Mutations in a minibinder against a Glycomyces DinB family protein

The target was a DinB family protein from Glycomyces, possibly a single domain of the full protein.

Target sequence: MTADSSEPTDDDIVAGLAAAPAEAWERLIELANHLTDADMEVEWSTGQGTPDEPLHFPYPNYSPAIGAIHHQLYEVDAVTSFNWPAWFQENPQYRDPAAIAAAGPAFAARVATVVIRRERFSEGSLQKAMETGVLAAILERLTRWYTVEREQ

The starting binder had 94 residues: SRDIEILEELYRILQAAVANPGEEAARAVAAAVEEALKILDKIPPEAFPGGPKPGDEKNDILQVLKVAAKSTDPENWKIAVKIASILIEVVRAQ

A model of the two together, with the target as the first chain:
Amino acid sequence: MTADSSEPTDDDIVAGLAAAPAEAWERLIELANHLTDADMEVEWSTGQGTPDEPLHFPYPNYSPAIGAIHHQLYEVDAVTSFNWPAWFQENPQYRDPAAIAAAGPAFAARVATVVIRRERFSEGSLQKAMETGVLAAILERLTRWYTVEREQ
Amino acid sequence: SRDIEILEELYRILQAAVANPGEEAARAVAAAVEEALKILDKIPPEAFPGGPKPGDEKNDILQVLKVAAKSTDPENWKIAVKIASILIEVVRAQ
């Protein structure tokens, strides 16, 4: 990726994470620690094909716990503004939980951005991240940064 | 309208490309996306309210279309199918 003066660097992304309120981080970490197998279940809806409920493009219904994590990832600025559509093409390891675990917190935030923002255009992206361990790896990496690394 | 016809053609080309991928499909997608990008450029960012900052959703749409135009991977074309539908709805609302 060539450096674009308008694109955030990894340092910019980490600065955004660090600037987020401690309460937002504490809520994200608490949500992540209390996820259950039931919270990971996804139900899909396509409508009934009636005048009151016409057929529509399929979309997933995520649990309240997953919805709350989605919200908190924005609140800690892990889901942020950058060219994520070009980025994930250039960074195929974003799909690998081990790569996420081994990288810095900016990488975890970039993967979170891909997974969350892509959902708008490709429903089920978040479900795939849940099923493959990518979401867990993101949450674990960000938690480790916040609790252990950020003040070193 | 001509813009709607162009976007409907993008939708059809993307669906056909996903169903039968290959180099010919990739060329058809690239050509259709080039026409759709001209339409997108005319739509103000306020038509797309998503994302953490103003203009984020319009830029996401732009970048997804650019990726689709350069790709031979039908997964990238699948993402763009939804965008064609979004753009049709936005253009009709104007």

The site comprised the target's helical residues Y74, W84, P85, F88, Q89, R117, R118, R120 and F121, and its loop residues S81, F82, N83 and E123. The binder faced it with helices 3 and 4 and a loop. All structures and effects described here were computed, and none was measured. Every mutation was in the binder, and each design was compared with the parent sequence, the best one up to that point.

Design 1 combined D60F and V67L in helix 3. D60 had hydrogen-bonded to target W84, packed against W84 and F121, and formed a salt bridge with R117, while V67 had touched target P85 and Q89. The pair was predicted to weaken binding greatly. No reliable complex emerged. A bulky, uncharged ring probably suited the aspartate's polar niche poorly, although the mutations were not separated.

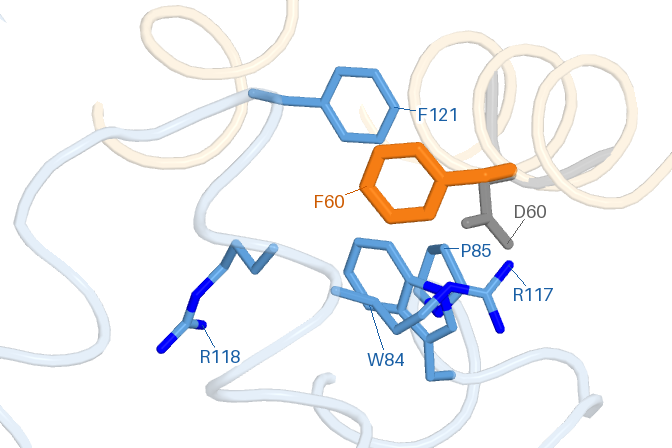
D60F laid onto the parent's pose near target W84, R117 and F121, with the old side chain gray, the new one orange and target residues blue. Here and below, any dashes link polar atoms that lie close in one sampled model; the text counts only contacts that most of the models share.

Design 2 carried K53L and I79H. Loop residue K53 had grazed target S81, and I79 in helix 4 had rested on target F121. Weaker binding was predicted. L53 remained peripheral, while H79 hydrogen-bonded to target R118 and touched R118, F121 and S122. These added contacts did not explain the decline, though partly burying a polar ring may have carried a cost.

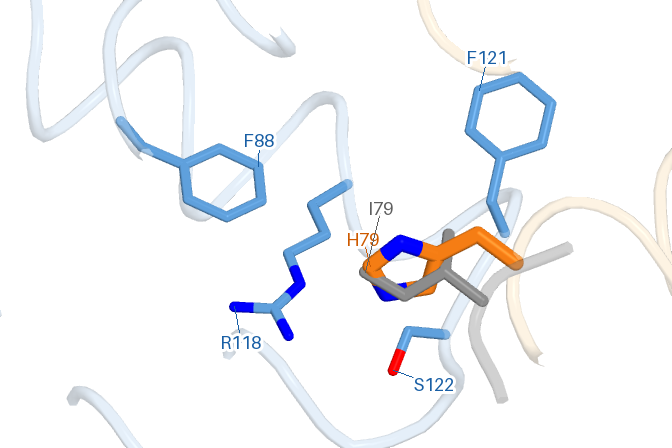
I79H with target F88, R118, F121 and S122.

Design 3 paired K53L with Q63T. In helix 3, Q63 had hydrogen-bonded to target N83 and packed against N83 and P85. This combination was predicted to weaken binding sharply. L53 still only brushed target S81, T63 retained just P85, and binder V67 lost target P85 and Q89. Threonine, branched next to the backbone, may have seated the helix poorly, but K53L could also have contributed.

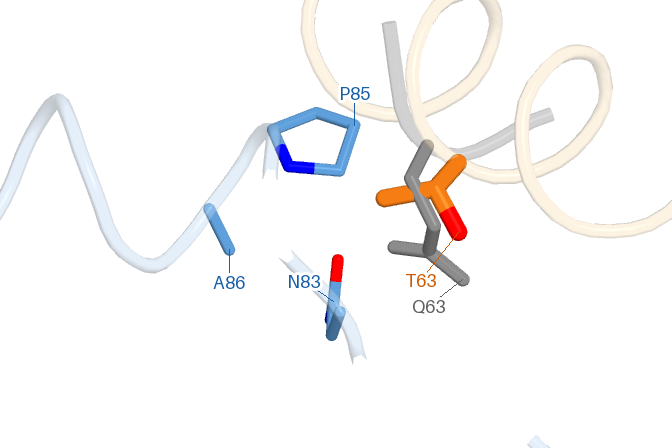
Q63T with target N83, P85 and A86.

Design 4 introduced I83F in helix 4, where the isoleucine had packed against target F121. The prediction was for much weaker binding. The binder could no longer be placed with confidence, suggesting too little room for an aromatic ring beside F121.

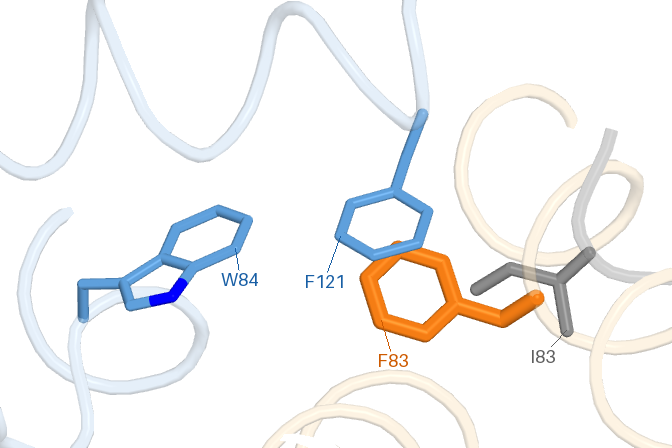
I83F with target W84 and F121.

In design 5, D60W alone replaced the aspartate that had engaged target W84, R117 and F121. It was predicted to weaken binding severely. No dependable pose was found. Tryptophan removed the charge that paired with R117 and added considerable bulk, and either could have disrupted the interface.

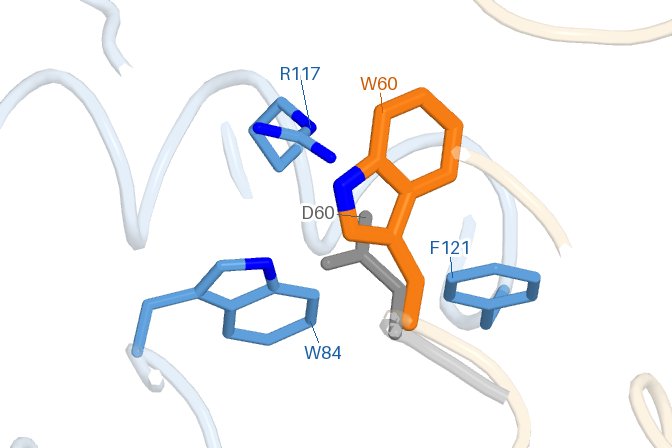
D60W laid onto the parent's pose near target W84, R117 and F121.

Design 6 made the mutation I61L at a helix 3 residue that had leaned on target F121. Binding was predicted to weaken. L61 still touched F121, and binder P52 gained a contact with target R117, so no lost contact accounted for the result. The shape of isoleucine may simply have fitted better.

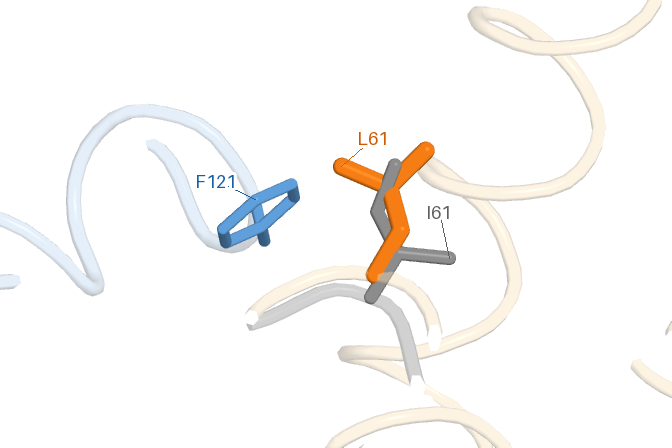
I61L with target F121.

Design 7 applied the same exchange, I83L, to the helix 4 isoleucine lying against target F121. This mutation was predicted to weaken binding. L83 scarcely reached the ring. Together with I83F, this suggested that the position needed a particular shape as well as hydrophobicity.

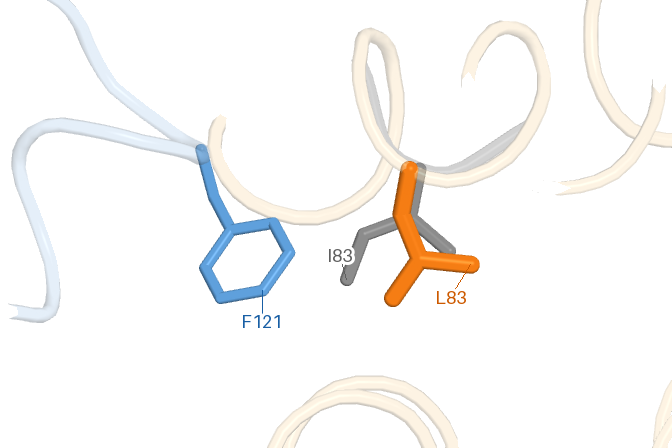
I83L with target F121.

Design 8 combined E57L and D60E in helix 3. E57 had formed a salt bridge with target R120, and D60 had contacted target W84, R117 and F121. A large weakening of binding was predicted. The placement of the binder became uncertain. Glutamate preserved the charge at position 60 but may have been too long, and the loss of the E57 charge was a second possible cause.

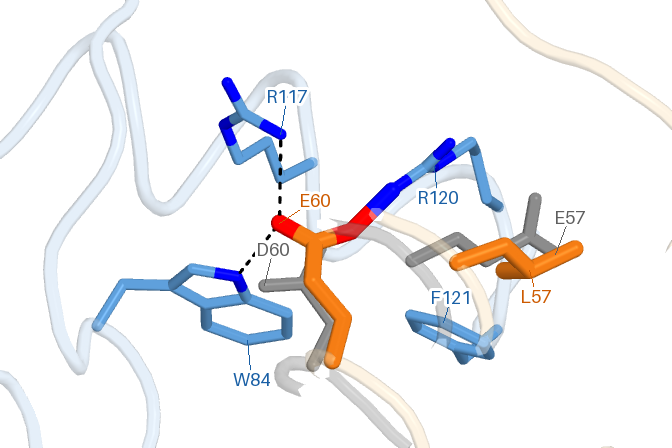
D60E and E57L with target W84, R117, R120 and F121.

Design 9 carried I61Y and K82I. Both original residues had touched target F121, and K82 in helix 4 had also formed a salt bridge with target E123 while lying near the like-charged R120. Together the mutations were predicted to weaken binding greatly. No credible complex was obtained. Crowding by tyrosine and the loss of a polar side chain at 82 were both plausible explanations.

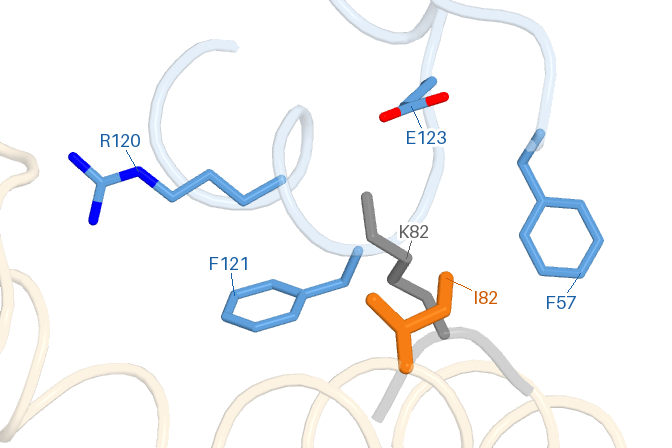
K82I with target F57, R120, F121 and E123.

In design 10, E57V removed the glutamate that had paired with target R120. Predicted binding was essentially unchanged, and the parent sequence was kept. V57 packed against R120, and the backbone of binder P49 gained a hydrogen bond to that arginine, while binder I86 lost contact with it. The salt bridge thus appeared replaceable, which pointed toward D60E as the larger problem in design 8.

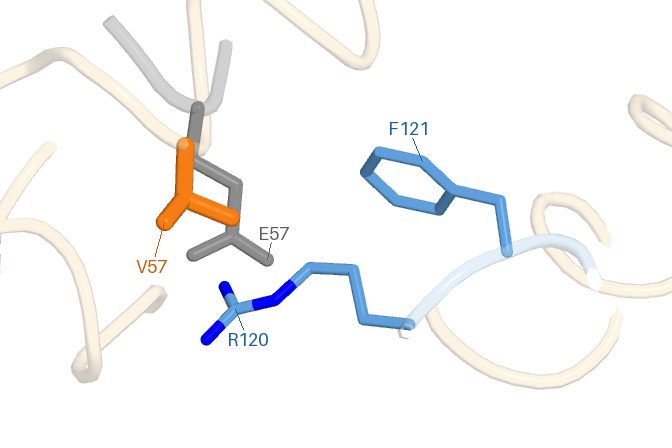
E57V with target R120 and F121.

Design 11 joined D56E and V67L in helix 3. D56 had hydrogen-bonded to target S81, and V67 had packed against target P85 and Q89. The pair was predicted to strengthen binding and became the parent sequence. E56 formed a salt bridge with target R117, probably through its longer reach, and L67 kept both of the valine's contacts. Neither mutation could be credited alone, but the tolerance of leucine here implicated D60F in design 1.

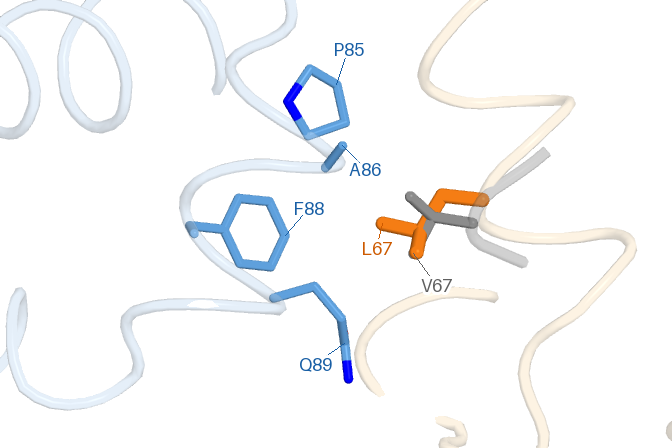
V67L with target P85, A86, F88 and Q89.

Design 12 introduced N76R in helix 4, where the asparagine had hydrogen-bonded to target Q89. Much weaker binding was predicted. R76 kept that bond and packed against Q89, but the binder shifted. Its E56 gained contacts with target Y74 and its E57 with R120, whereas its V64, L67 and I79 lost target W84, Q89 and R118, respectively. Accommodating the long arginine probably displaced these hydrophobic side chains.

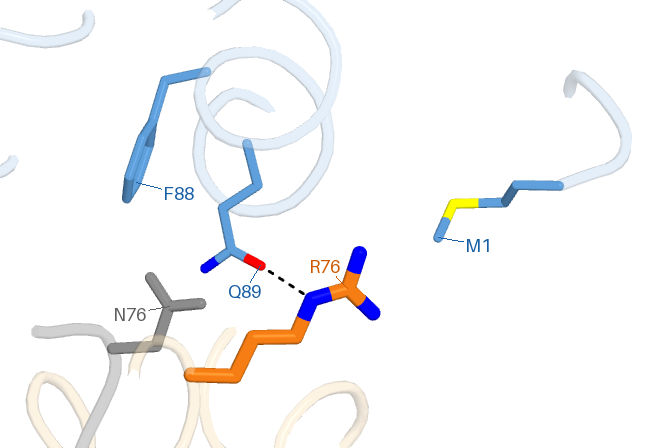
N76R with target M1, F88 and Q89.

Design 13 combined E57W and Q63V, replacing the partner of target R120 and the glutamine that had contacted target N83 and P85. These mutations were predicted to weaken binding substantially. W57 lay against R120 and target F121, while V63 touched only P85. Binder K53 gained a salt bridge with target D77, and binder E56 reached target Y74. As with threonine, a branched residue at 63 had lost N83, although the tryptophan may have shared responsibility.

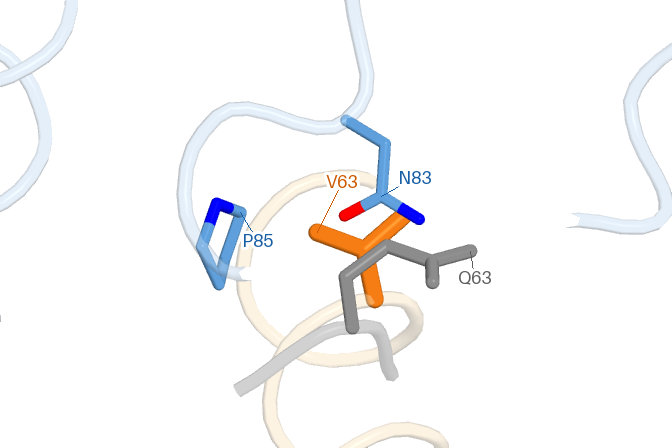
Q63V with target N83 and P85.

Design 14 carried D60S and I61N. D60 had engaged target W84, R117 and F121, and I61 had touched F121. The predicted effect was weaker binding. S60 kept the W84 hydrogen bond and the packing but lost the salt bridge, while N61 still met F121. Binder E57 now paired with R117, binder Q63 moved its hydrogen bond from target N83 to the target F82 backbone, and binder V64 traded target P85 for F121. Serine's small size may have preserved a pose, with the lost charge or the more polar residue 61 explaining the decline.

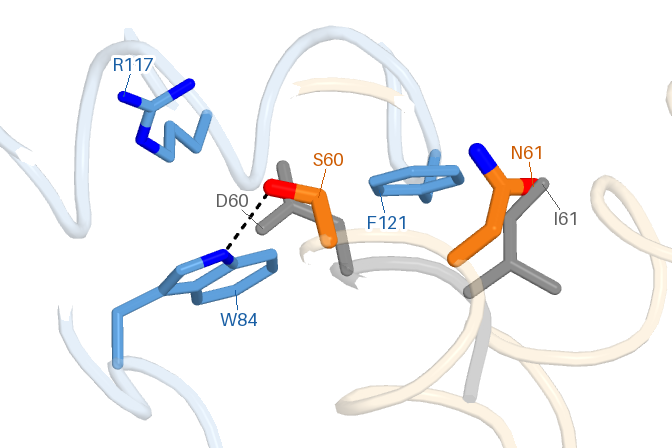
D60S and I61N with target W84, R117 and F121.

In design 15, Q63N shortened the side chain that had hydrogen-bonded to target N83 and packed against N83 and P85. This mutation was predicted to strengthen binding and was carried into the parent sequence. N63 kept both packing contacts without the hydrogen bond. A compact amide may have fitted more closely here while retaining the N83 contact that threonine and valine had lost.

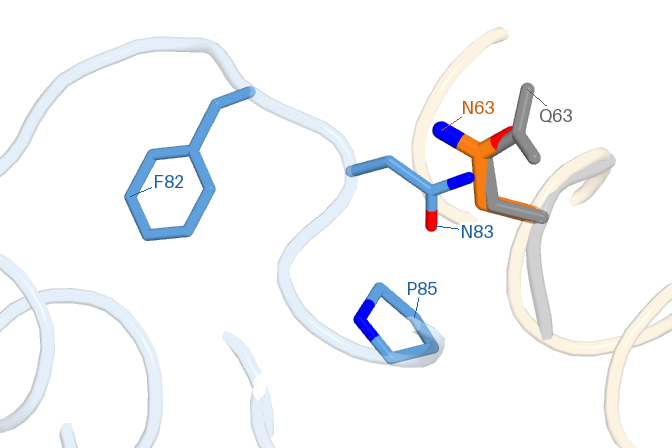
Q63N with target F82, N83 and P85.

Design 16 placed I83Y at the helix 4 contact with target F121. Binding was predicted to weaken drastically. As with phenylalanine, the pose was unresolved, consistent with a space too tight for an aromatic side chain.

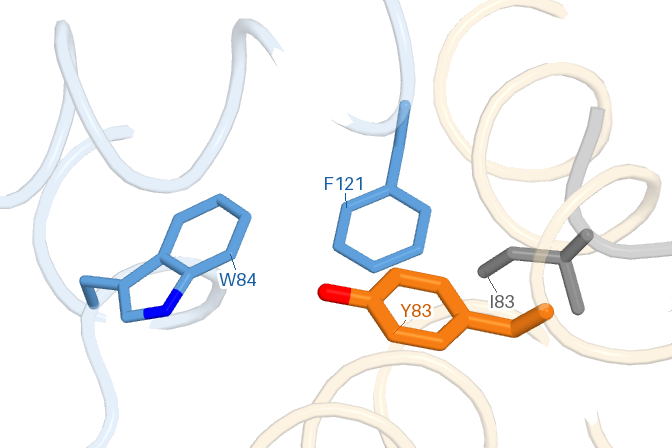
I83Y with target W84 and F121.

Design 17 introduced K82Q. The lysine had packed against target F121 and E123, formed a salt bridge with E123 and sat near target R120. Little change in binding was predicted, and the mutation was not retained. Q82 touched only F121. Relief of the repulsion from R120 may have offset the lost salt bridge.

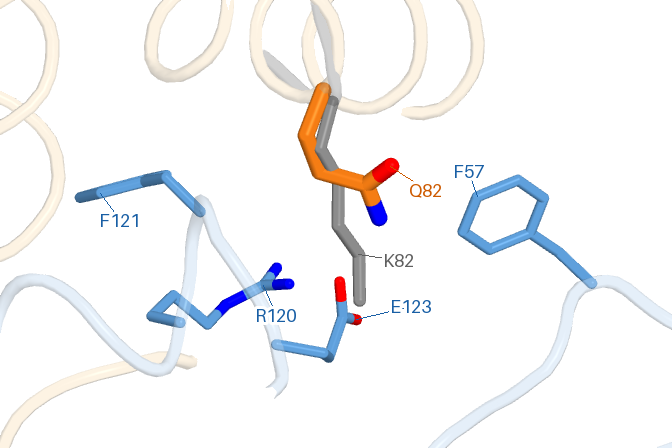
K82Q with target F57, R120, F121 and E123.

Design 18 paired D60Q with N63S. D60 had contacted target W84, R117 and F121, and N63 had packed against target N83 and P85. The two were predicted to weaken binding greatly. No trustworthy pose resulted. A longer, neutral residue at 60 was a likely cause, though serine may also have underfilled position 63.

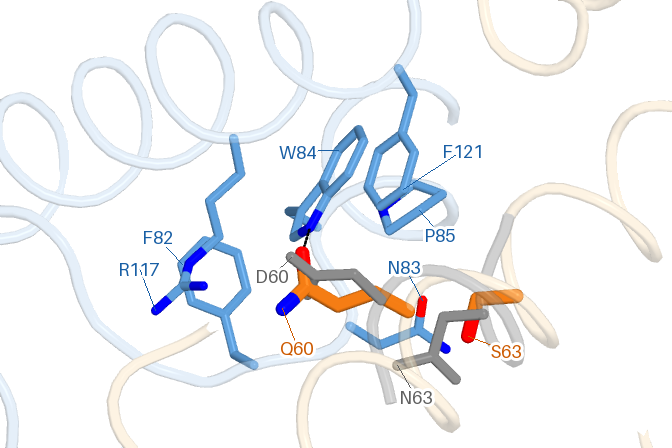
D60Q and N63S with target F82, N83, W84, P85, R117 and F121.

The best sequence overall was design 15, which carried D56E, Q63N and V67L: SRDIEILEELYRILQAAVANPGEEAARAVAAAVEEALKILDKIPPEAFPGGPKPGEEKNDILNVLKLAAKSTDPENWKIAVKIASILIEVVRAQ

It was predicted to bind far more strongly than the starting binder, with a confidently modelled interface. In this complex, binder E56 both hydrogen-bonded to target S81 and paired with R117, and binder L67 touched target F88 as well as P85 and Q89.

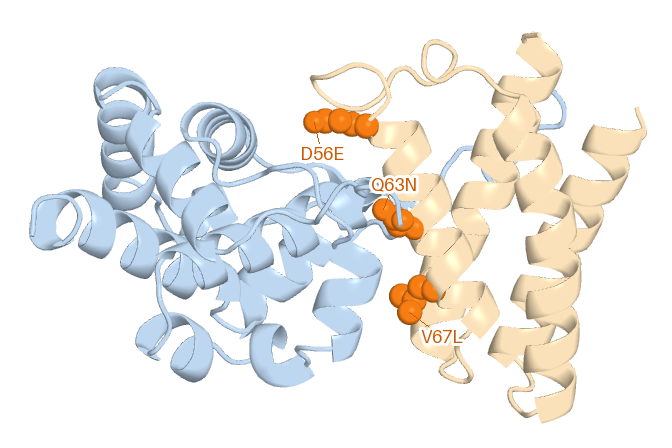
The final complex, with the target pale blue, the binder pale orange and the side chains that differ from the start shown as orange spheres.

Overall, the predictions favored close-fitting aliphatic side chains on the target's exposed rings, bordered by short polar and acidic residues. Target F121 was best served by isoleucine at binder positions 61 and 83, where even leucine was unfavorable, with binder I86 alongside. Binder V64, L67 and I79 covered target W84, P85 and F88. Aspartate was preferred at binder position 60, where it met target W84 and R117, and glutamate at 56 was favored jointly with leucine at 67. Asparagine suited binder position 63, against target N83 and P85, and position 76, against target Q89.

The salt bridges from binder positions 57 and 82 appeared less important, since valine and glutamine, respectively, were tolerated there. The predictions argued against aromatic residues at 83, anything larger than aspartate at 60, arginine at 76 and, less certainly, threonine or valine at 63. Side-chain fit was a better guide to predicted binding than the addition of contacts.